Student: The target is a DUF1893 domain-containing protein from an Oscillospiraceae bacterium.

Target sequence: MSVNLTKAREILAGGGFTFAAFNGETALTDDRRGVKPLLDILDRGETLRGFSAADKVVGKAAAFLYVLLDVNEIYADVISGHALSVLEEHNVHAEYSVLTEAVKNRAGTGFCPMETAVLGENVPESALEKIRAEIIELSRNKN

Starting antibody Fv, numbered sequentially along each chain: VH: EVQLLESGGGLVQPGGSLRLSCAASGFTLSSYVMAWVRQAPGKGLEWVSLLGYIRGRTYYADSVKGRFTISRDNSKNTLFLQMNRLRVEDTAVYFCVRLNHDKPGAFDLWGRGTLVTVSS VL: DIQMTQSPSTLSASVGDRVTMTCRASQTVLYYLAWYQQKPGKAPKLLIYQASSLQSGIPSRFSGSGSGTEFTLTISSLQPDDVATYYCQQSFVGFTFGLGTKVEIK

Structure prediction before any mutation:
């Protein structure tokens, strides 16, 4: 485990965060559930190039966003097999504590429609558009 | 005016090469996922290749993988398809198409197409 | 690969008729389905995206419905300008088009 990944894990564990990233100088944190932290970085036109990230739960949707953000490596408390396959295919090193079949089966509280929407996806940019569409649909349903 | 205009089609022998061009106007091509879709004479539509806009990642249908290369030149606002080792079954009208991220997976803008004929 | 099956292959109807055509996917595509209209010698034109959303500039007589594996395109009152071939296309896994439904006026 790299020095940056070890630090990112410490930051994640030490606060109420769902996401932490570290590049040797700068730390990023977020406490929001789901893919929102990653999507906001992408929407600002920023990257995670040079960063090691630690995350509570990484499903397939988050894995696609990590690929698009060009992250160096990740650690996940919980990762799905679908997410791991995406990361491996795109040469993103992943470490984890728990491997699960799918986030919707294990997490119980996440966005099942989000993971379902990208389950058959293999193109990161296409996945991004589906993720954006599902966020819009989920906000309509909460009204 | 938003439009796509393909060029570079023609007659070529099996094993030959062609390069298709697609000039975009009225929008910045590098801000969208762009693709090529083809239609053999009297047949349906087949997706060929796709170019992502974030990292310029490329994707290909299995039928063309290793033979075709999609690319763009941002300074000319132009998409390309380099077609090598052409086969008779590559004969088709080739359309340049755009995906709009408000319409996941749907091609909202099509060029007029350019005909490629591969014949011995 | 997901196969898309359209029926009927050819549909003849009179001006003013309600016409429907179907598209079946070999496995679920959720709502990631688009419909296109293509006239001879022309490029396809997007009609419907996400199964039921009408593309800007398309007449309201066109509508789409369905999800999963079964989808329908409906023209509520057929017009002469609607003579064309109609293609469905899934985008859940890759991009696969149906073989089309040709609509004619009798």
């Amino acid at each position: 485990m790299s020095v940056n990944l070890t630090k990112a894990r410490e930051i994640l564990a030490g606060g109420g965060f769902t996401f932490a990233a570290f590049n040797g100088e700068t730390a990023l944190t977020d406490d929001r559930r789901g893919v929102k932290p990653l999507l906001d970085i992408l929407d600002r036109g920023e990257t995670l190039r040079g960063f090691s990230a630690a995350d509570k739960v990484v499903g397939k949707a988050a894995a696609f966003l990590y690929v698009l953000l060009d992250v160096n490596e990740i650690y996940a408390d919980v990762i799905s097999g679908h997410a791991l396959s995406v990361l491996e295919e795109h040469n993103v090193h992943a470490e984890y504590s728990v491997l699960t079949e799918a986030v919707k089966n294990r997490a119980g509280t996440g966005f099942c429609p989000m993971e379902t929407a990208v389950l058959g996806e293999n193109v990161p940019e296409s996945a991004l558009e589906k993720i954006r569409a599902e966020i819009i649909e989920l906000s309509r349903n909460k009204n | 005016e938003v439009q796509l205009l393909e060029s570079g089609g023609g007659l070529v022998q099996p094993g030959g090469s062609l390069r298709l061009s697609c000039a975009a106007s009225g929008f910045t091509l590098s801000s969208y996922v762009m693709a090529w879709v083809r239609q053999a004479p009297g047949k349906g539509l087949e997706w060929v290749s796709l170019l992502g806009y974030i990292r310029g990642r490329t994707y290909y249908a299995d039928s063309v993988k290793g033979r075709f290369t999609i690319s763009r030149d941002n300074s000319k606002n132009t998409l390309f398809l380099q077609m090598n080792r052409l086969r008779v079954e590559d004969t088709a009208v080739y359309f340049c198409v755009r995906l709009n991220h408000d319409k996941p997976g749907a091609f909202d803008l099509w060029g007029r197409g350019t005909l490629v004929t591969v014949s011995s | 690969d997901i196969q898309m099956t359209q029926s009927p292959s050819t549909l003849s109807a009179s001006v003013g008729d309600r016409v429907t055509m179907t598209c079946r996917a070999s496995q679920t595509v959720l709502y990631y389905l688009a419909w296109y209209q293509q006239k001879p010698g022309k490029a396809p034109k997007l009609l419907i995206y996400q199964a039921s959303s009408l593309q800007s500039g398309i007449p309201s007589r066109f509508s789409g419905s369905g999800s999963g594996t079964e989808f329908t395109l409906t023209i509520s009152s057929l017009q002469p300008d609607d003579v064309a071939t109609y293609y469905c296309q899934q985008s859940f896994v890759g991009f696969t088009f149906g073989l089309g439904t040709k609509v004619e006026i009798k």

Tutor: The structures and effects on binding all come from computation, so treat them as plausible estimates rather than measurements.

Student: What happens with heavy-chain G52A and light-chain Y31L together?

Tutor: The predicted effect is negative, so the starting design remains the incumbent. Heavy-chain G52, in CDR-H2, grazes target E125, while light-chain Y31, in CDR-L1, rests against target E134 and hydrogen-bonds to it. The mutant cannot be placed reliably on the target, and neither mutation can be blamed alone.

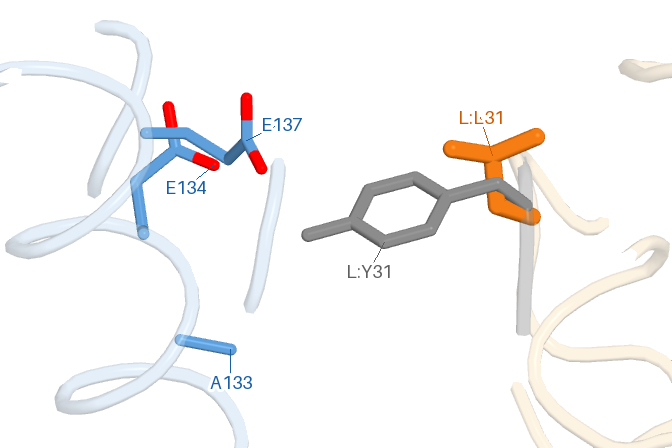
Light-chain Y31L near target A133, E134 and E137, with the old side chain gray, the new one orange and target residues blue. Only one of the repeated predictions is pictured each time, with dashes for its possible hydrogen bonds; the description keeps to bonds found in a majority of the models.

Student: What about light-chain G94F?

Tutor: Predicted affinity increases greatly, and this becomes the incumbent. The CDR-L3 glycine has no stable contact, whereas phenylalanine lies against N122 in a target loop. The added packing apparently outweighs the contacts that heavy-chain Y53 and H101 lose with target E129.

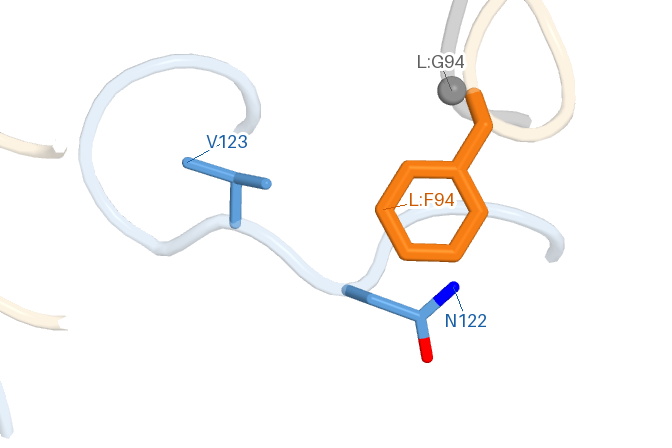
Light-chain G94F beside target N122 and V123.

Student: And heavy-chain D102P, in CDR-H3?

Tutor: It scores about level with the incumbent and is not kept. Aspartate and proline both only brush target E129, which suggests that removing the negative charge matters little here.

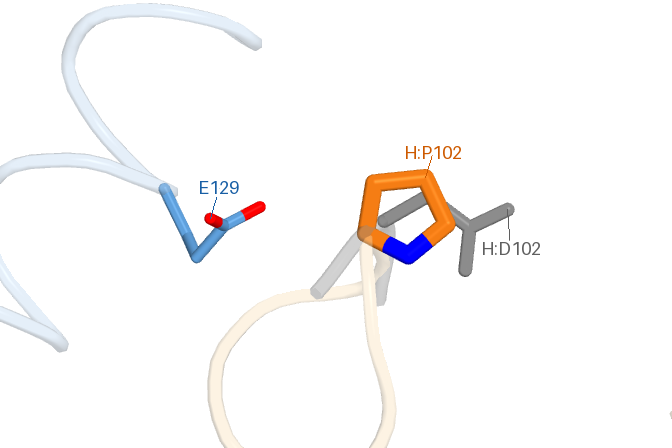
Heavy-chain D102P near target E129.

Student: How does heavy-chain V33L fare?

Tutor: It is strongly favored by the calculation and is carried forward. Valine in CDR-H1 touches E125 on a target helix, and the longer leucine also reaches S126. Heavy-chain Y53 regains its hydrogen bond to target E129, so the extra carbon may improve the fit along this helix.

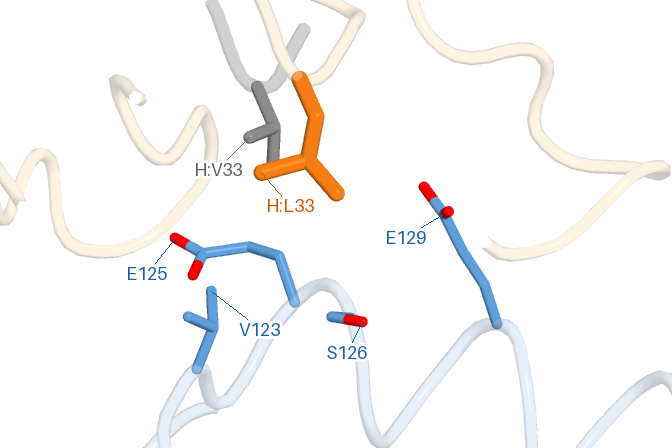
Heavy-chain V33L with target V123, E125, S126 and E129.

Student: What does light-chain Y31N do?

Tutor: Predicted affinity is essentially unchanged, and tyrosine stays. The shorter asparagine gives up the hydrogen bond to target E134 and finds no lasting replacement, so that bond seems to contribute little.

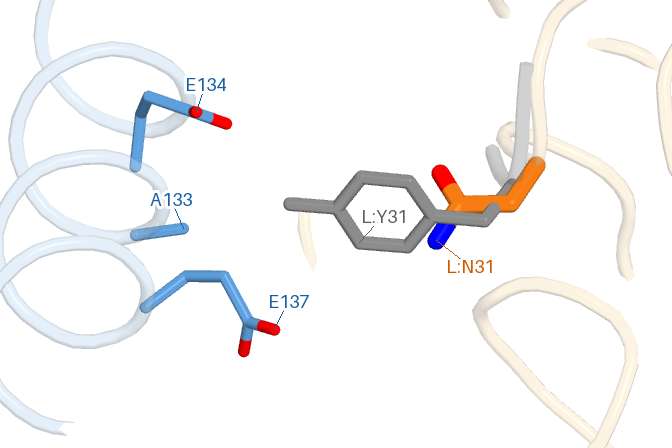
Light-chain Y31N near target A133, E134 and E137.

Student: And heavy-chain Y53W, in CDR-H2?

Tutor: That mutant scores far below the incumbent. Tryptophan keeps the packing and backbone hydrogen bond with target E125 and adds contact with L128, but it lacks tyrosine's hydroxyl and loses the bond to E129. Heavy-chain R55 also loses its contact with target L68 and its backbone bond to E125. The larger ring probably unsettles the surrounding loop.

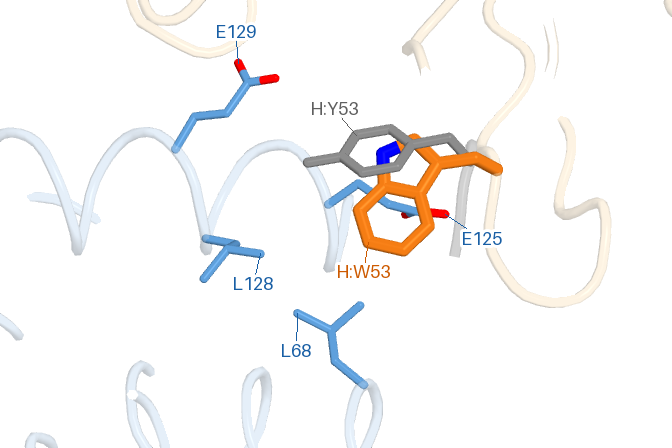
Heavy-chain Y53W among target L68, E125, L128 and E129.

Student: What comes of light-chain S91Q?

Tutor: It is expected to hurt, so serine remains. Either residue at this CDR-L3 position makes a backbone hydrogen bond to target K130, and the contacts do not explain the decline.

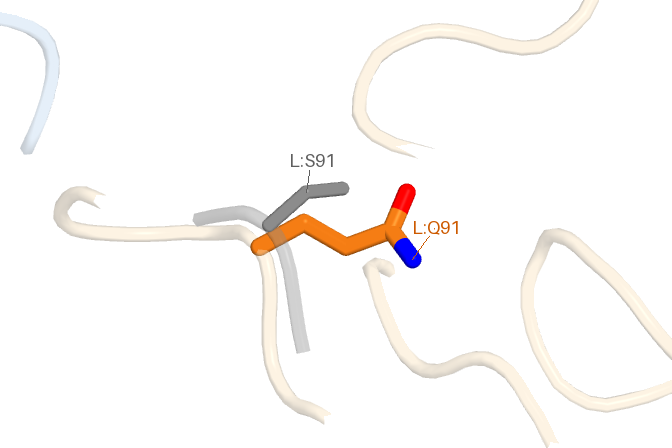
Light-chain S91Q, with no target residue close enough to be drawn.

Student: Suppose light-chain Y31K and V93S come together?

Tutor: The predicted effect is positive, and both join the incumbent. Lysine replaces the hydrogen bond to target E134 with a salt bridge. In CDR-L3, serine trades valine's packing against target G120 for hydrogen bonds to the G120 backbone and to N122. Light-chain Y32 also gains a bond to the backbone of target A117. Both new side chains look suited to their polar partners, but the credit cannot be divided between them.

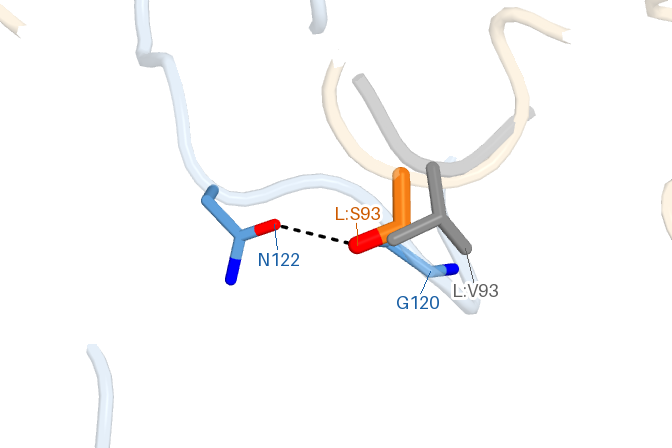
Light-chain V93S beside target G120 and N122.

Student: What if light-chain F94G now restores the glycine?

Tutor: Predicted affinity decreases, and phenylalanine is retained. Its ring covers target N122 and V123, which glycine cannot do. Light-chain S93 gains packing against target G120, but heavy-chain R55 loses contacts with target L68 and E125, and heavy-chain P104 with target A133. The ring may therefore help seat both chains.

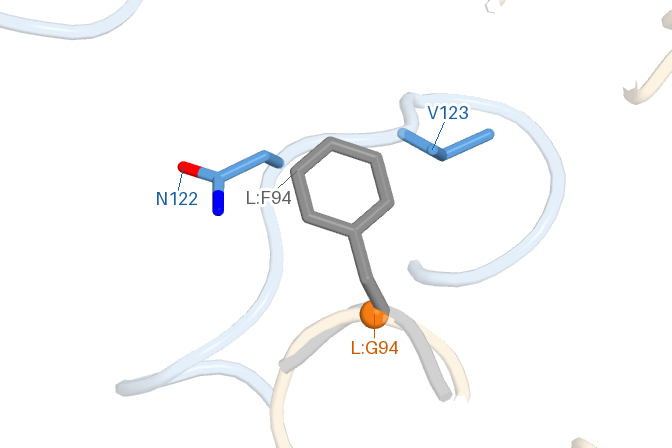
Light-chain F94G beside target N122 and V123.

Student: How about light-chain Y32W, in CDR-L1?

Tutor: The calculation has no clear preference, so the incumbent stands. Like tyrosine, tryptophan lies against target A117 and K130 and hydrogen-bonds to the A117 backbone. Either aromatic side chain seems able to do this job.

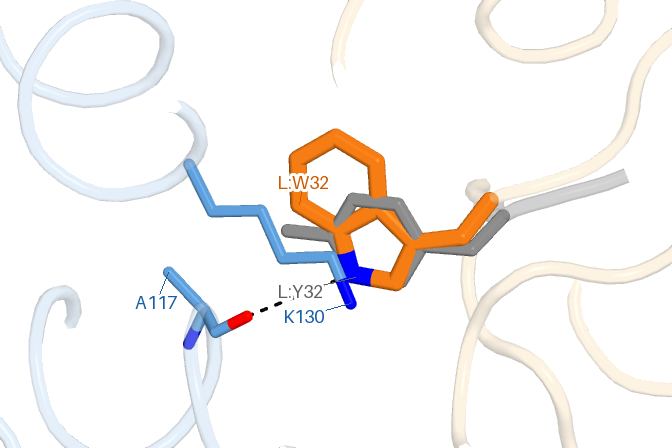
Light-chain Y32W with target A117 and K130.

Student: And heavy-chain N100K combined with P104W?

Tutor: This CDR-H3 pair is strongly disfavored by the calculation. Asparagine skims target E129, and lysine finds no stable partner despite its opposite charge. Proline meets target E129, K130 and A133, whereas tryptophan keeps only A133, although heavy-chain H101 picks up E129. The added bulk may fit poorly, but either mutation could be responsible.

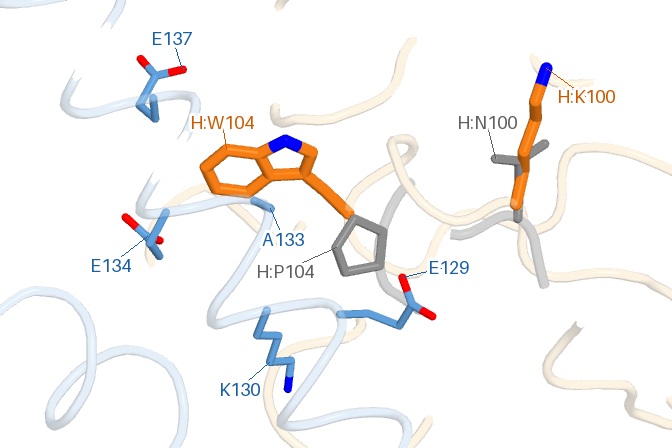
Heavy-chain N100K and P104W near target E129, K130, A133, E134 and E137.

Student: What is the effect of light-chain S93H?

Tutor: It is predicted to be roughly neutral, and serine stays. Histidine preserves the hydrogen bond to the backbone of target G120 but drops the one to N122, so the latter looks dispensable.

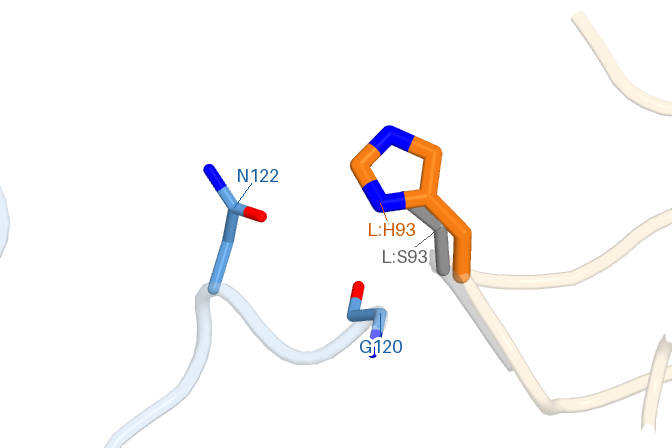
Light-chain S93H beside target G120 and N122.

Student: Where does light-chain F94S land?

Tutor: It scores below the incumbent. Serine, like glycine, fails to hold target N122 and V123. The same heavy-chain R55 and P104 contacts disappear, and light-chain S93 again settles against target G120. That points to the missing ring, more than glycine's flexibility, as the likely cause.

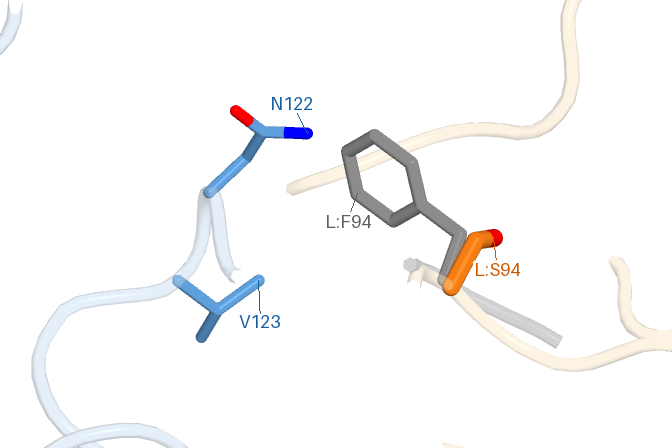
Light-chain F94S near target N122 and V123.

Student: And heavy-chain R57Y, in CDR-H2?

Tutor: Predicted affinity hardly moves, so arginine remains. Both residues lean on target H90, and tyrosine also reaches V67. An additional contact does not necessarily bring a net gain.

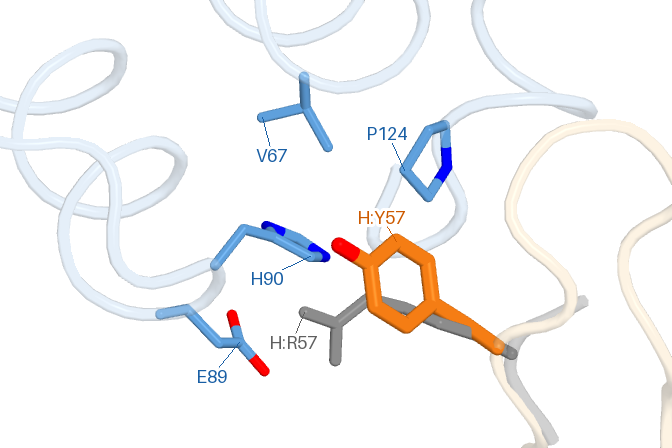
Heavy-chain R57Y among target V67, E89, H90 and P124.

Student: What does heavy-chain G52R do?

Tutor: It is expected to hurt badly. Where glycine only grazes target E125, arginine forms a salt bridge with it and presses against V123, P124 and E125. However, heavy-chain Y53 loses its hydrogen bonds to target E125 and E129, and heavy-chain R55 leaves target L68. There is probably too little room for arginine without displacing its neighbors.

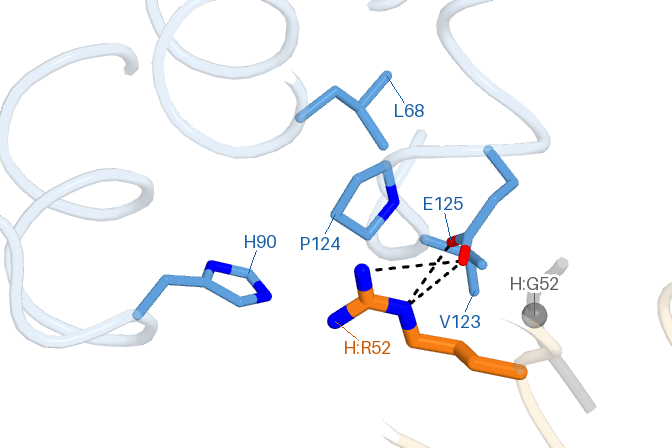
Heavy-chain G52R with target L68, H90, V123, P124 and E125.

Student: How does heavy-chain P104S compare?

Tutor: It scores about the same as the incumbent and is not adopted. Proline's packing against target E129, K130 and A133 shrinks to a glancing touch on K130, while heavy-chain H101 gains contact with E129. Losing proline's contacts is thus unlikely, by itself, to explain the large drop for heavy-chain N100K with P104W.

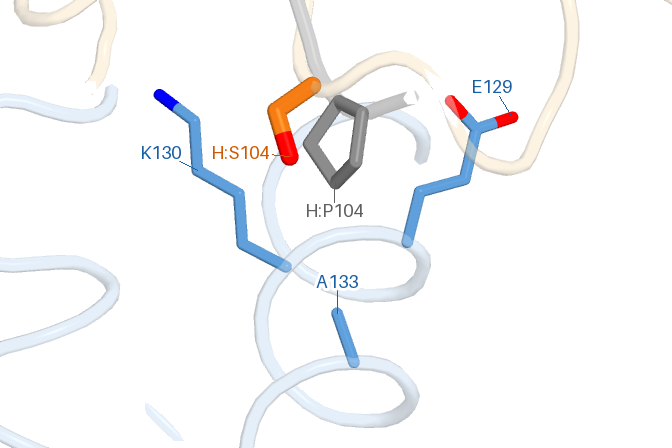
Heavy-chain P104S near target E129, K130 and A133.

Student: And light-chain Y32K?

Tutor: The predicted effect is strongly negative. The packing against target A117 and K130 and the bond to the A117 backbone vanish, and lysine puts a positive charge near K130. Heavy-chain P104 also parts from target A133, and light-chain L30 from target T116. Since tryptophan is tolerated here, loss of the ring and charge repulsion are both plausible causes.

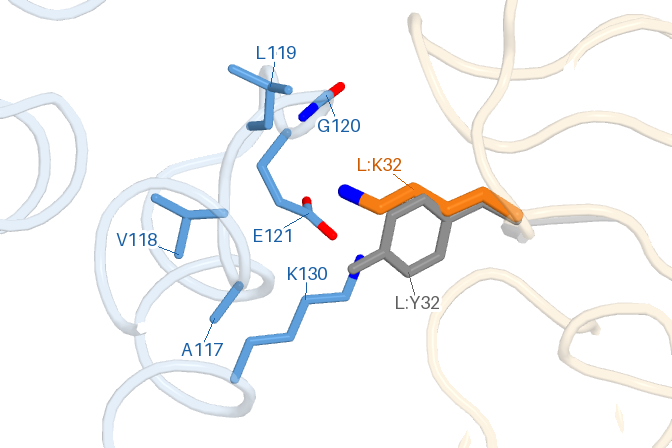
Light-chain Y32K, with the old binder laid onto the new pose, near target A117 through E121 and K130.

Student: Which design comes out best overall?

Tutor: The incumbent with heavy-chain V33L and light-chain Y31K, V93S and G94F. It scores far above the starting design, and its interface is predicted with confidence.

Its sequence is: VH: EVQLLESGGGLVQPGGSLRLSCAASGFTLSSYLMAWVRQAPGKGLEWVSLLGYIRGRTYYADSVKGRFTISRDNSKNTLFLQMNRLRVEDTAVYFCVRLNHDKPGAFDLWGRGTLVTVSS VL: DIQMTQSPSTLSASVGDRVTMTCRASQTVLKYLAWYQQKPGKAPKLLIYQASSLQSGIPSRFSGSGSGTEFTLTISSLQPDDVATYYCQQSFSFFTFGLGTKVEIK

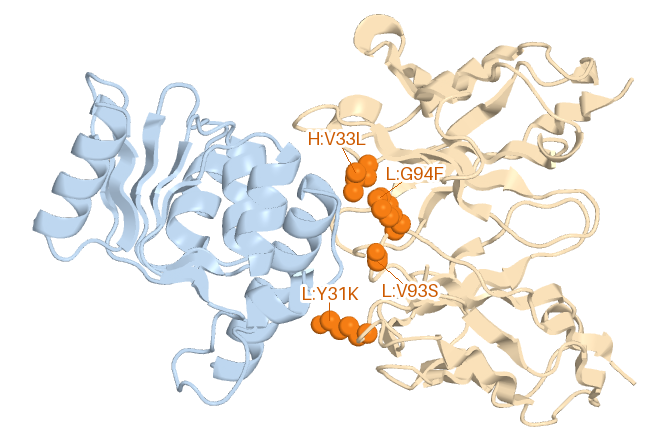
The whole final complex, with the target pale blue, the binder pale orange and side chains that differ from the start as orange spheres.

Student: So what does this target want from a binder?

Tutor: The predictions favor close packing along the target's N122–V123 loop and the helix that follows. The clearest gains come from phenylalanine at light-chain 94 against that loop and leucine at heavy-chain 33 against target E125 and S126. They also favor keeping heavy-chain G52 and Y53, with the tyrosine bonded to target E129, and an aromatic residue at light-chain 32 against target A117 and K130.

Lysine at light-chain 31, facing target E134, and serine at light-chain 93, facing target G120, are favored as a pair, with histidine an equal substitute for the serine. Heavy-chain 57, 102 and 104 tolerate the single mutations tried.

The calculation argues against small residues at light-chain 94, lysine at light-chain 32, glutamine at light-chain 91, and arginine at heavy-chain 52 or tryptophan at heavy-chain 53. It also disfavors heavy-chain N100K with P104W, and heavy-chain G52A with light-chain Y31L. On this surface, even a new salt bridge is not expected to help when neighboring residues lose their hold on the target.